The nanobody covers a helical face of a colicin immunity protein from an unclassified Pseudomonas, along with the loops beside it. Hydrophobic side chains run through the middle of this surface, and acidic ones sit at both ends.

Target sequence: MKVIKLMPDYQCFPLWSLSPDSIGNVDPEELPISQELKADLISWALKYDDTLDEEYPPDSGFSSEEDEAGFNKEGEHLFERLKAELKGYVVVLK

Starting nanobody: EVQLVESGGGLVQAGDSLRLSCTASGRLYVGDAIAWFRQAPGKEREFVSVIHWAAKITDYADSVRGRFSISADSAKNTVYLQMNSLKPEDTAVYYCAVASRFLGLRPRRVSDYDHWGQGTQVTVSS

Numbering is sequential along each chain, with no antibody scheme applied. The binder's CDR1 lies by target Glu29 and Lys38, and CDR2 rests on the helix at Ala39, Ser43 and Leu46. CDR3 reaches from the target's Gln11–Phe13 loop across Ile42 to Asp49 and Asp50. All structures and binding outcomes here come from computation, and none has been measured. Each round mutates the running best, initially the starting nanobody.

## Round 1: Ala55 to Val, Phe102 to Tyr

Binder Ala55 in CDR2 touches target Ser43, while Phe102 in CDR3 packs against Gln11, Cys12, Phe13, Ile42, Ala45 and Leu46. With both mutated, predicted affinity falls.

Val55 adds contact with Ile42. Tyr102 hydrogen-bonds to Asp49 and the Ala45 backbone but leaves Ile42. Binder Ala54 loses Ala39, and Leu105 loses its backbone hydrogen bond to Asp49. The new bonds may not repay those losses, though neither mutation can be blamed individually.

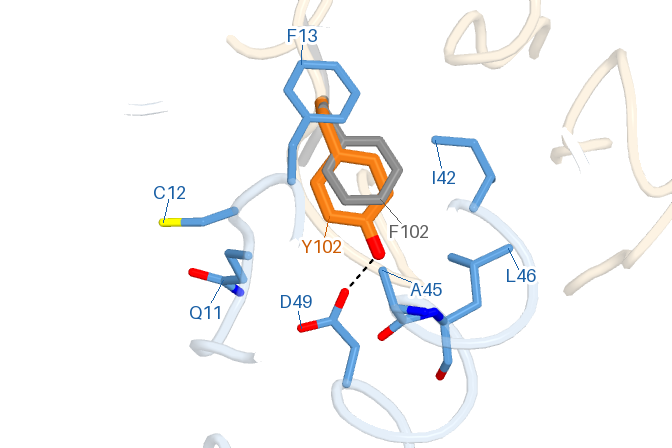
Phe102 to Tyr near target Phe13, Ile42, Ala45 and Asp49, with the old side chain gray, the new one orange and target residues blue. Throughout, dashed lines are the polar contacts of just the one model drawn; some don't hold up in repeat predictions, and the text doesn't count them.

## Round 2: Val30 to Ala, Ile57 to Arg

In CDR1, Val30 lies against target Glu29, Lys38 and Ile42, and makes a backbone hydrogen bond to Glu29. Ile57 in CDR2 rests on Leu46. The pair lowers predicted affinity.

Arg57 gains a salt bridge to Asp50 and a hydrogen bond to the Leu46 backbone, but Ala30 only grazes its neighbors. Binder Leu105 also shifts from Leu46 and Asp50 toward Leu52 and Glu54. Lost packing plausibly outweighs the added charge pair.

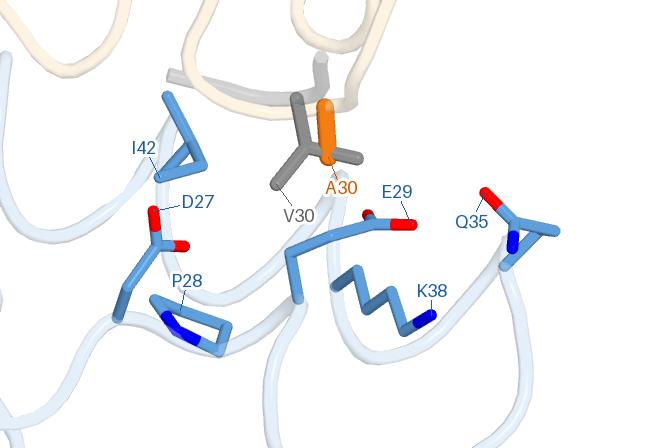
Val30 to Ala, with target Glu29, Lys38 and Ile42.

## Round 3: Ile57 to Val

This mutation trims one carbon from the binder's Ile57, which sits on target Leu46. Predicted affinity rises, and Val57 joins the running best.

Valine still packs on Leu46, so the contacts do not explain the gain. Perhaps the shorter hydrophobic side chain fits more easily against the helix.

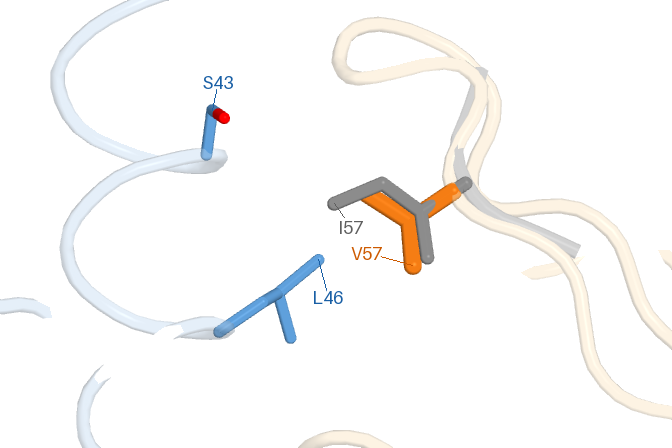
Ile57 to Val beside target Ser43 and Leu46.

## Round 4: Gly31 to Lys, Leu105 to Phe

Gly31 in CDR1 has only faint contact with target Phe13 and Ile42. Leu105 in CDR3 packs against Leu46, Asp49 and Asp50, with a backbone hydrogen bond to Asp49. The result is a fall in predicted affinity.

Lys31 reaches Phe13 and forms a salt bridge with Asp27, while Phe105 retains only Asp50. The weakened CDR3 contact may cost more than the lysine contributes.

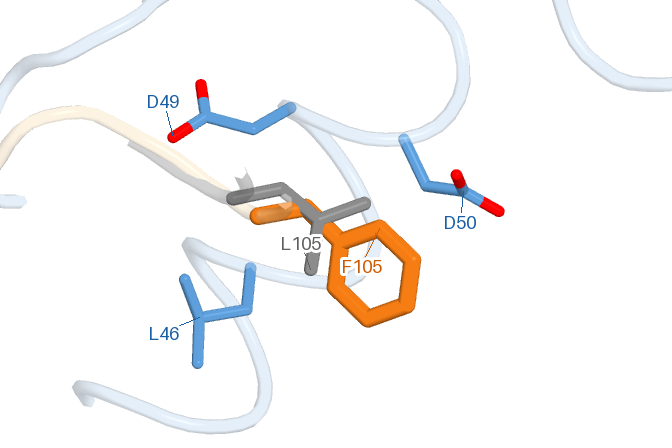
Leu105 to Phe near target Leu46, Asp49 and Asp50.

## Round 5: Leu103 to Thr

Binder Leu103, in CDR3, just brushes target Gln11. With threonine there, predicted affinity falls sharply.

Thr103 brushes Gln11 too, but the neighboring Phe102 comes off Ile42. The effect therefore looks indirect: a polar, beta-branched residue may reshape the loop that positions the aromatic ring.

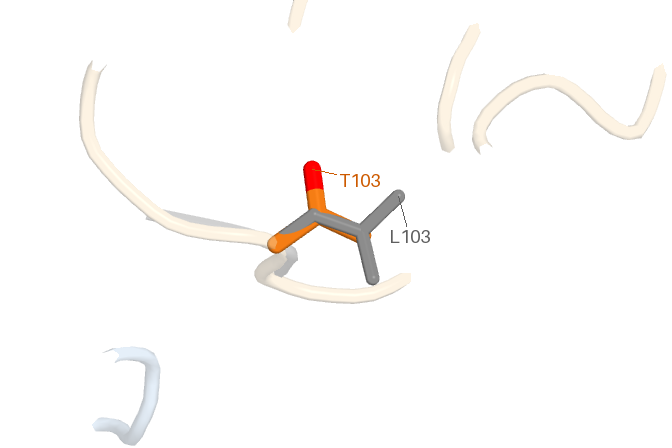
Leu103 to Thr, with no target residue near enough to be drawn.

## Round 6: Gly104 to Ser

The next CDR3 residue, Gly104, makes glancing contact with target Gln11, Leu46 and Asp49. Serine brings a large fall in predicted affinity.

Ser104 remains loosely near Leu46 and Asp49, while binder Phe102 loses Ile42 and Leu105 stops packing on Asp49. Glycine allows backbone angles that other residues resist, and this loop may depend on them.

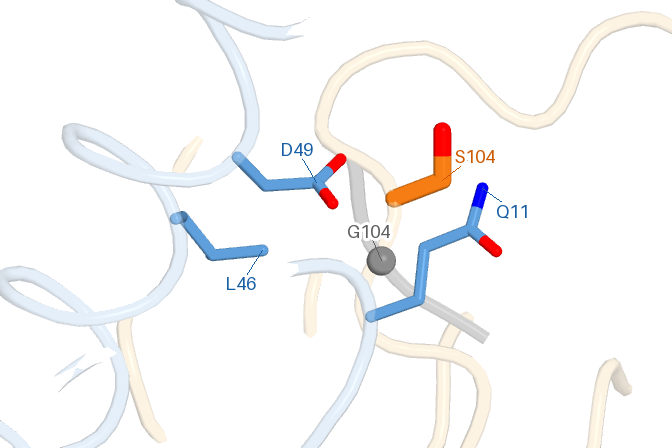
Gly104 to Ser among target Gln11, Leu46 and Asp49.

## Round 7: Leu105 to Phe

The binder's Leu105, lying against target Leu46, Asp49 and Asp50, now changes alone. Predicted affinity falls.

Phe105 contacts Asp49, Leu52 and Glu54, giving up Leu46, Asp50 and the backbone hydrogen bond to Asp49. That bond also vanishes in round 4, suggesting that the rigid ring keeps the loop from settling as it does with leucine.

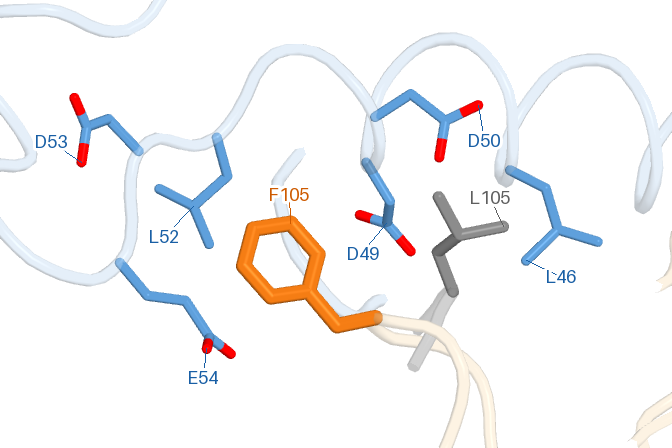
Leu105 to Phe, with target Leu46, Asp49, Asp50, Leu52 and Glu54.

## Round 8: Tyr29 to Pro, Val57 to Ile

Tyr29 in CDR1 leans on target Glu29, and Val57 on Leu46. Together the mutations reduce predicted affinity.

Pro29 and Ile57 keep those partners, but binder Ala55 loses the contact it has with Ile42 in the running best. Undoing round 3 could account for the fall, so the proline's own effect is unresolved.

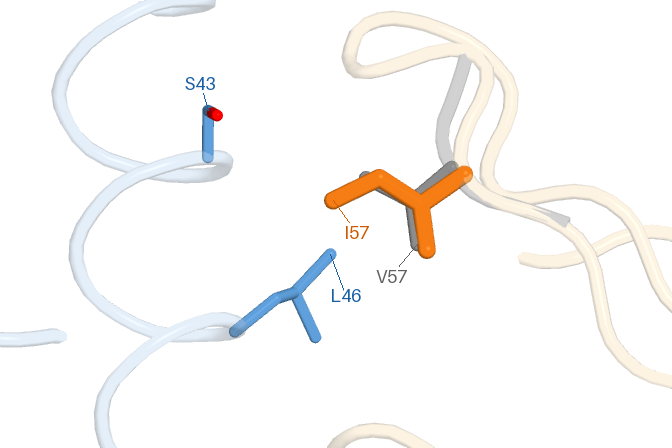
Val57 to Ile next to target Ser43 and Leu46.

## Round 9: Val30 to Ala

This round isolates the change at binder Val30, whose side chain nestles among target Glu29, Lys38 and Ile42. Predicted affinity goes down.

Ala30 preserves the backbone hydrogen bond to Glu29 but none of the packing. Valine's methyl groups apparently fill space that alanine leaves empty, which may also explain part of round 2.

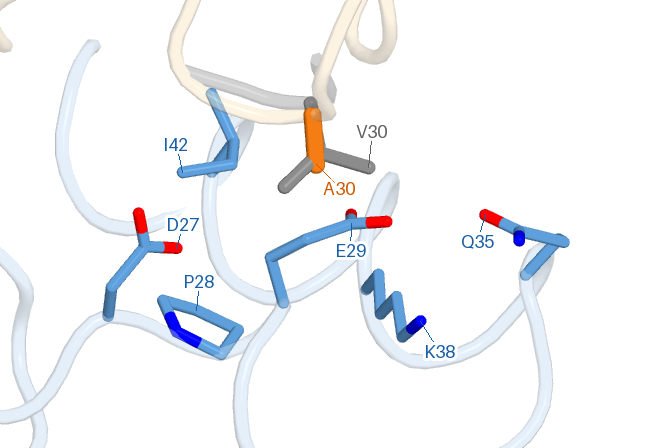
Val30 to Ala, shown against target Glu29, Lys38 and Ile42.

## Round 10: Val30 to Ile

Here the same valine, against target Glu29, Lys38 and Ile42, grows by one carbon. Predicted affinity falls steeply.

Ile30 keeps Glu29, Lys38 and the backbone bond, but trades Ile42 for Pro28. Since both smaller and larger side chains lose Ile42, this spot seems to demand a close match in shape.

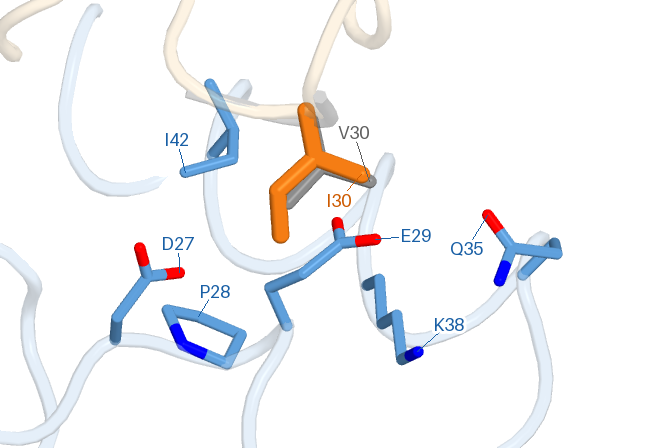
Val30 to Ile near target Pro28, Glu29, Lys38 and Ile42.

## Round 11: Val30 to Arg

A long, positively charged side chain replaces Val30 at its site by target Glu29, Lys38 and Ile42. The fall in predicted affinity is large.

The variant has no reliably modelled binding position, so its contacts are unknown. Arginine is probably too bulky here, and Lys38 could repel it despite the nearby Glu29.

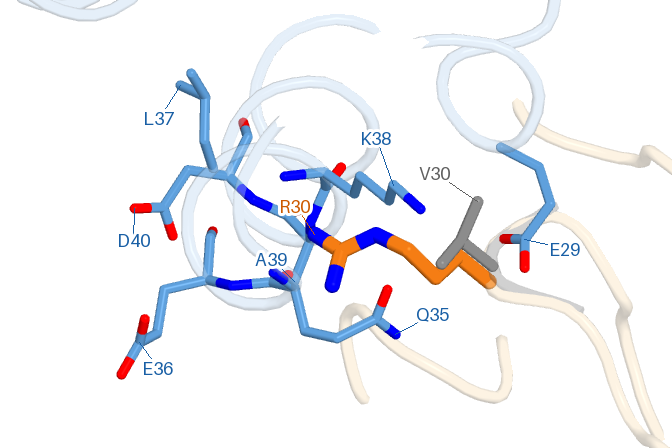
Val30 to Arg, overlaid on the earlier design's pose, with target Glu29, Gln35 and Lys38.

## Round 12: Ala55 to Ile, Leu103 to Gln

Binder Ala55 sits against target Ile42 and Ser43, and Leu103 grazes Gln11. Predicted affinity falls a long way.

No trustworthy complex emerges. Isoleucine might crowd the helix, or glutamine might unsettle CDR3 as threonine seems to, but the two effects cannot be separated.

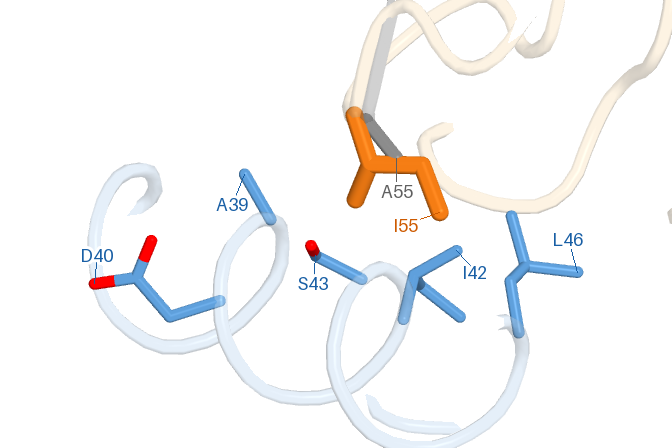
Ala55 to Ile, superimposed on the earlier design's pose, with target Ala39, Ile42 and Ser43.

## Round 13: Leu103 to Phe, Gly104 to Glu

Both CDR3 residues touch the target lightly, Leu103 at Gln11 and Gly104 at Gln11, Leu46 and Asp49. The pair sends predicted affinity sharply down.

The binder's placement is too uncertain to read contacts from. Glutamate removes glycine's flexibility and would put negative charge near Asp49, although the phenylalanine may contribute too.

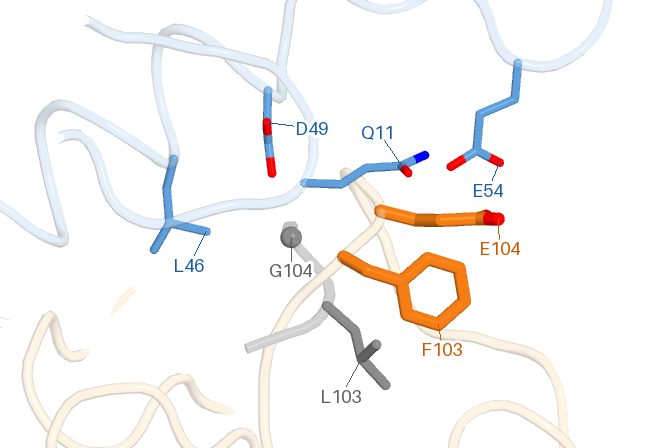
Leu103 to Phe and Gly104 to Glu, with target Gln11, Leu46, Asp49 and Glu54.

## Round 14: His52 to Tyr, Phe102 to Tyr

His52 in CDR2 packs on target Leu46, and Phe102 spans Gln11, Cys12, Phe13, Ile42, Ala45 and Leu46. Predicted affinity rises, and both tyrosines enter the running best alongside Val57.

Tyr52 keeps Leu46, while Tyr102 settles on Cys12, Phe13 and Ile42. Binder Leu103 gains a backbone hydrogen bond to Gln11. Leu105 exchanges Leu46 and Asp50 for Gln11 and Leu52 while staying bonded to Asp49.

CDR3 appears to find a better seat. Unlike in round 1, Tyr102 holds Ile42, so its value may depend on the accompanying CDR2 residues.

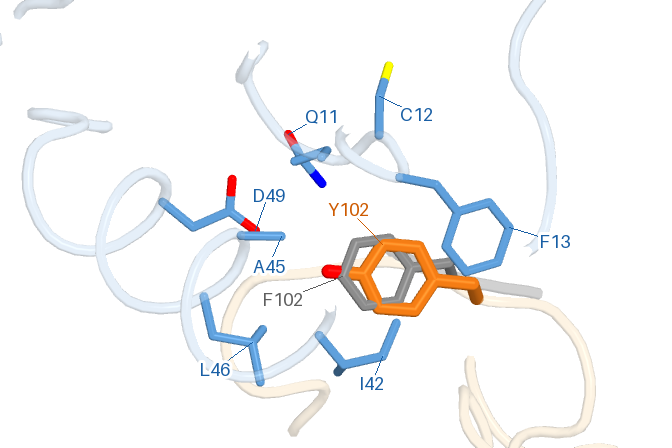
Phe102 to Tyr, with target Gln11, Cys12, Phe13 and Ile42.

## Round 15: Tyr52 to Phe

This mutation removes the hydroxyl from binder Tyr52, which lies on target Leu46. Predicted affinity falls heavily.

Phe52 still touches Leu46, but Tyr102 loses Cys12, Phe13 and Ile42. Binder Leu103 moves onto Phe13, and Leu105 reaches Glu54. The hydroxyl has no evident bond to the target, so it may instead help organize the binder's loops.

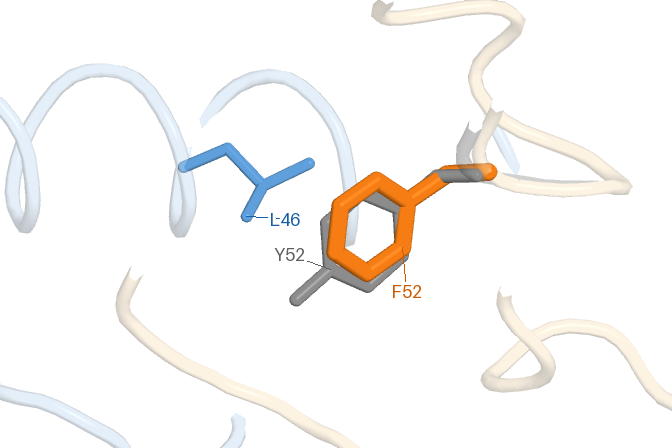
Tyr52 to Phe beside target Leu46.

## Round 16: Tyr102 to Pro, Leu105 to His

Binder Tyr102 covers target Cys12, Phe13 and Ile42. Leu105 contacts Gln11, Asp49 and Leu52, with its backbone bonded to Asp49. Replacing both causes a steep fall in predicted affinity.

The modelling yields no dependable arrangement. Proline removes the aromatic ring and constrains the backbone, while histidine is more polar than leucine, and either could unseat CDR3.

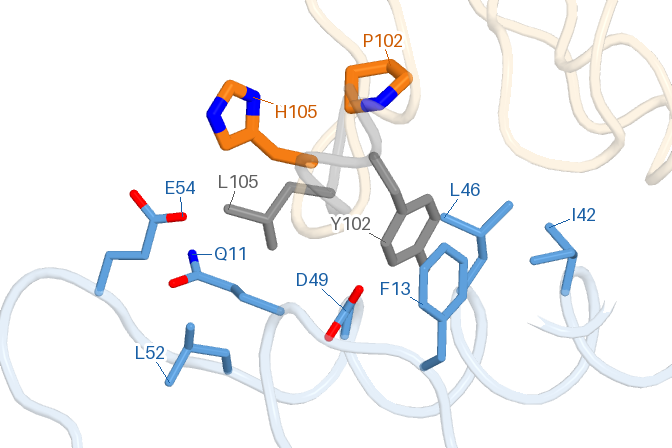
Tyr102 to Pro and Leu105 to His near target Gln11, Phe13, Ile42, Asp49 and Leu52.

## Round 17: Tyr102 to Phe

Binder Tyr102, on target Cys12, Phe13 and Ile42, reverts to phenylalanine while Tyr52 stays. Predicted affinity falls substantially.

Phe102 keeps those partners and adds Ala45 and Leu46, and Leu105 picks up Glu54. However, Leu103 loses its backbone hydrogen bond to Gln11. Tyrosine may hold the loop where that bond can form, and Tyr52 alone does not deliver the gain of round 14.

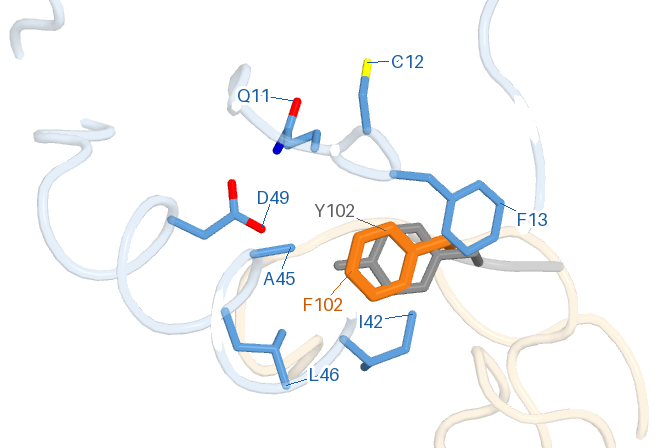
Tyr102 to Phe, with target Gln11, Phe13, Ile42, Ala45 and Leu46.

## What this target wants from a binder

The overall best is the round 14 design, carrying His52 to Tyr, Ile57 to Val and Phe102 to Tyr. Its predicted affinity is far above the starting nanobody's, and its interface is modelled with confidence.

Final nanobody: EVQLVESGGGLVQAGDSLRLSCTASGRLYVGDAIAWFRQAPGKEREFVSVIYWAAKVTDYADSVRGRFSISADSAKNTVYLQMNSLKPEDTAVYYCAVASRYLGLRPRRVSDYDHWGQGTQVTVSS

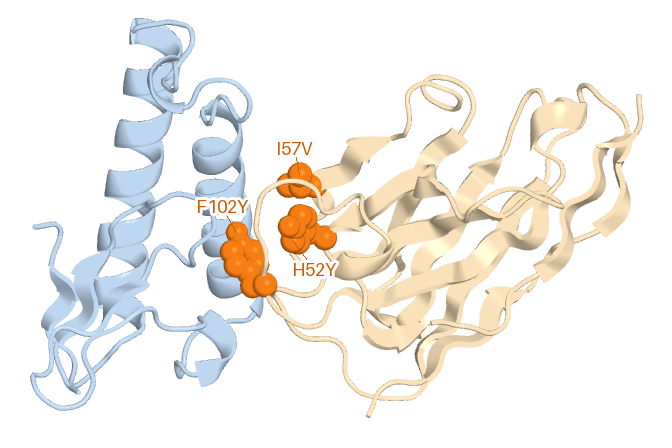
The final complex, with the target pale blue, the binder pale orange and the side chains that differ from the start as orange spheres.

The predictions favor closely fitted side chains along the target's helix: binder Val30 against Lys38 and Ile42, and Tyr52 and Val57 on Leu46. Ala54 and Ala55 also lie on this helix, though enlarging Ala55 is only tested alongside other mutations. At the edges, binder Arg27 and Arg106 form salt bridges with target Glu29 and Asp50, and neither is varied.

In CDR3, they favor Tyr102 over target Cys12, Phe13 and Ile42, paired with Tyr52. The following Leu103, Gly104 and Leu105 seem to shape a loop whose backbone bonds to Gln11 and Asp49.

The predictions argue against resizing Val30, replacing Leu103 or Gly104, putting a ring at 105, or removing the hydroxyl from Tyr52 or Tyr102. They also caution against accepting a new salt bridge or broader contact at the cost of existing packing and backbone hydrogen bonds.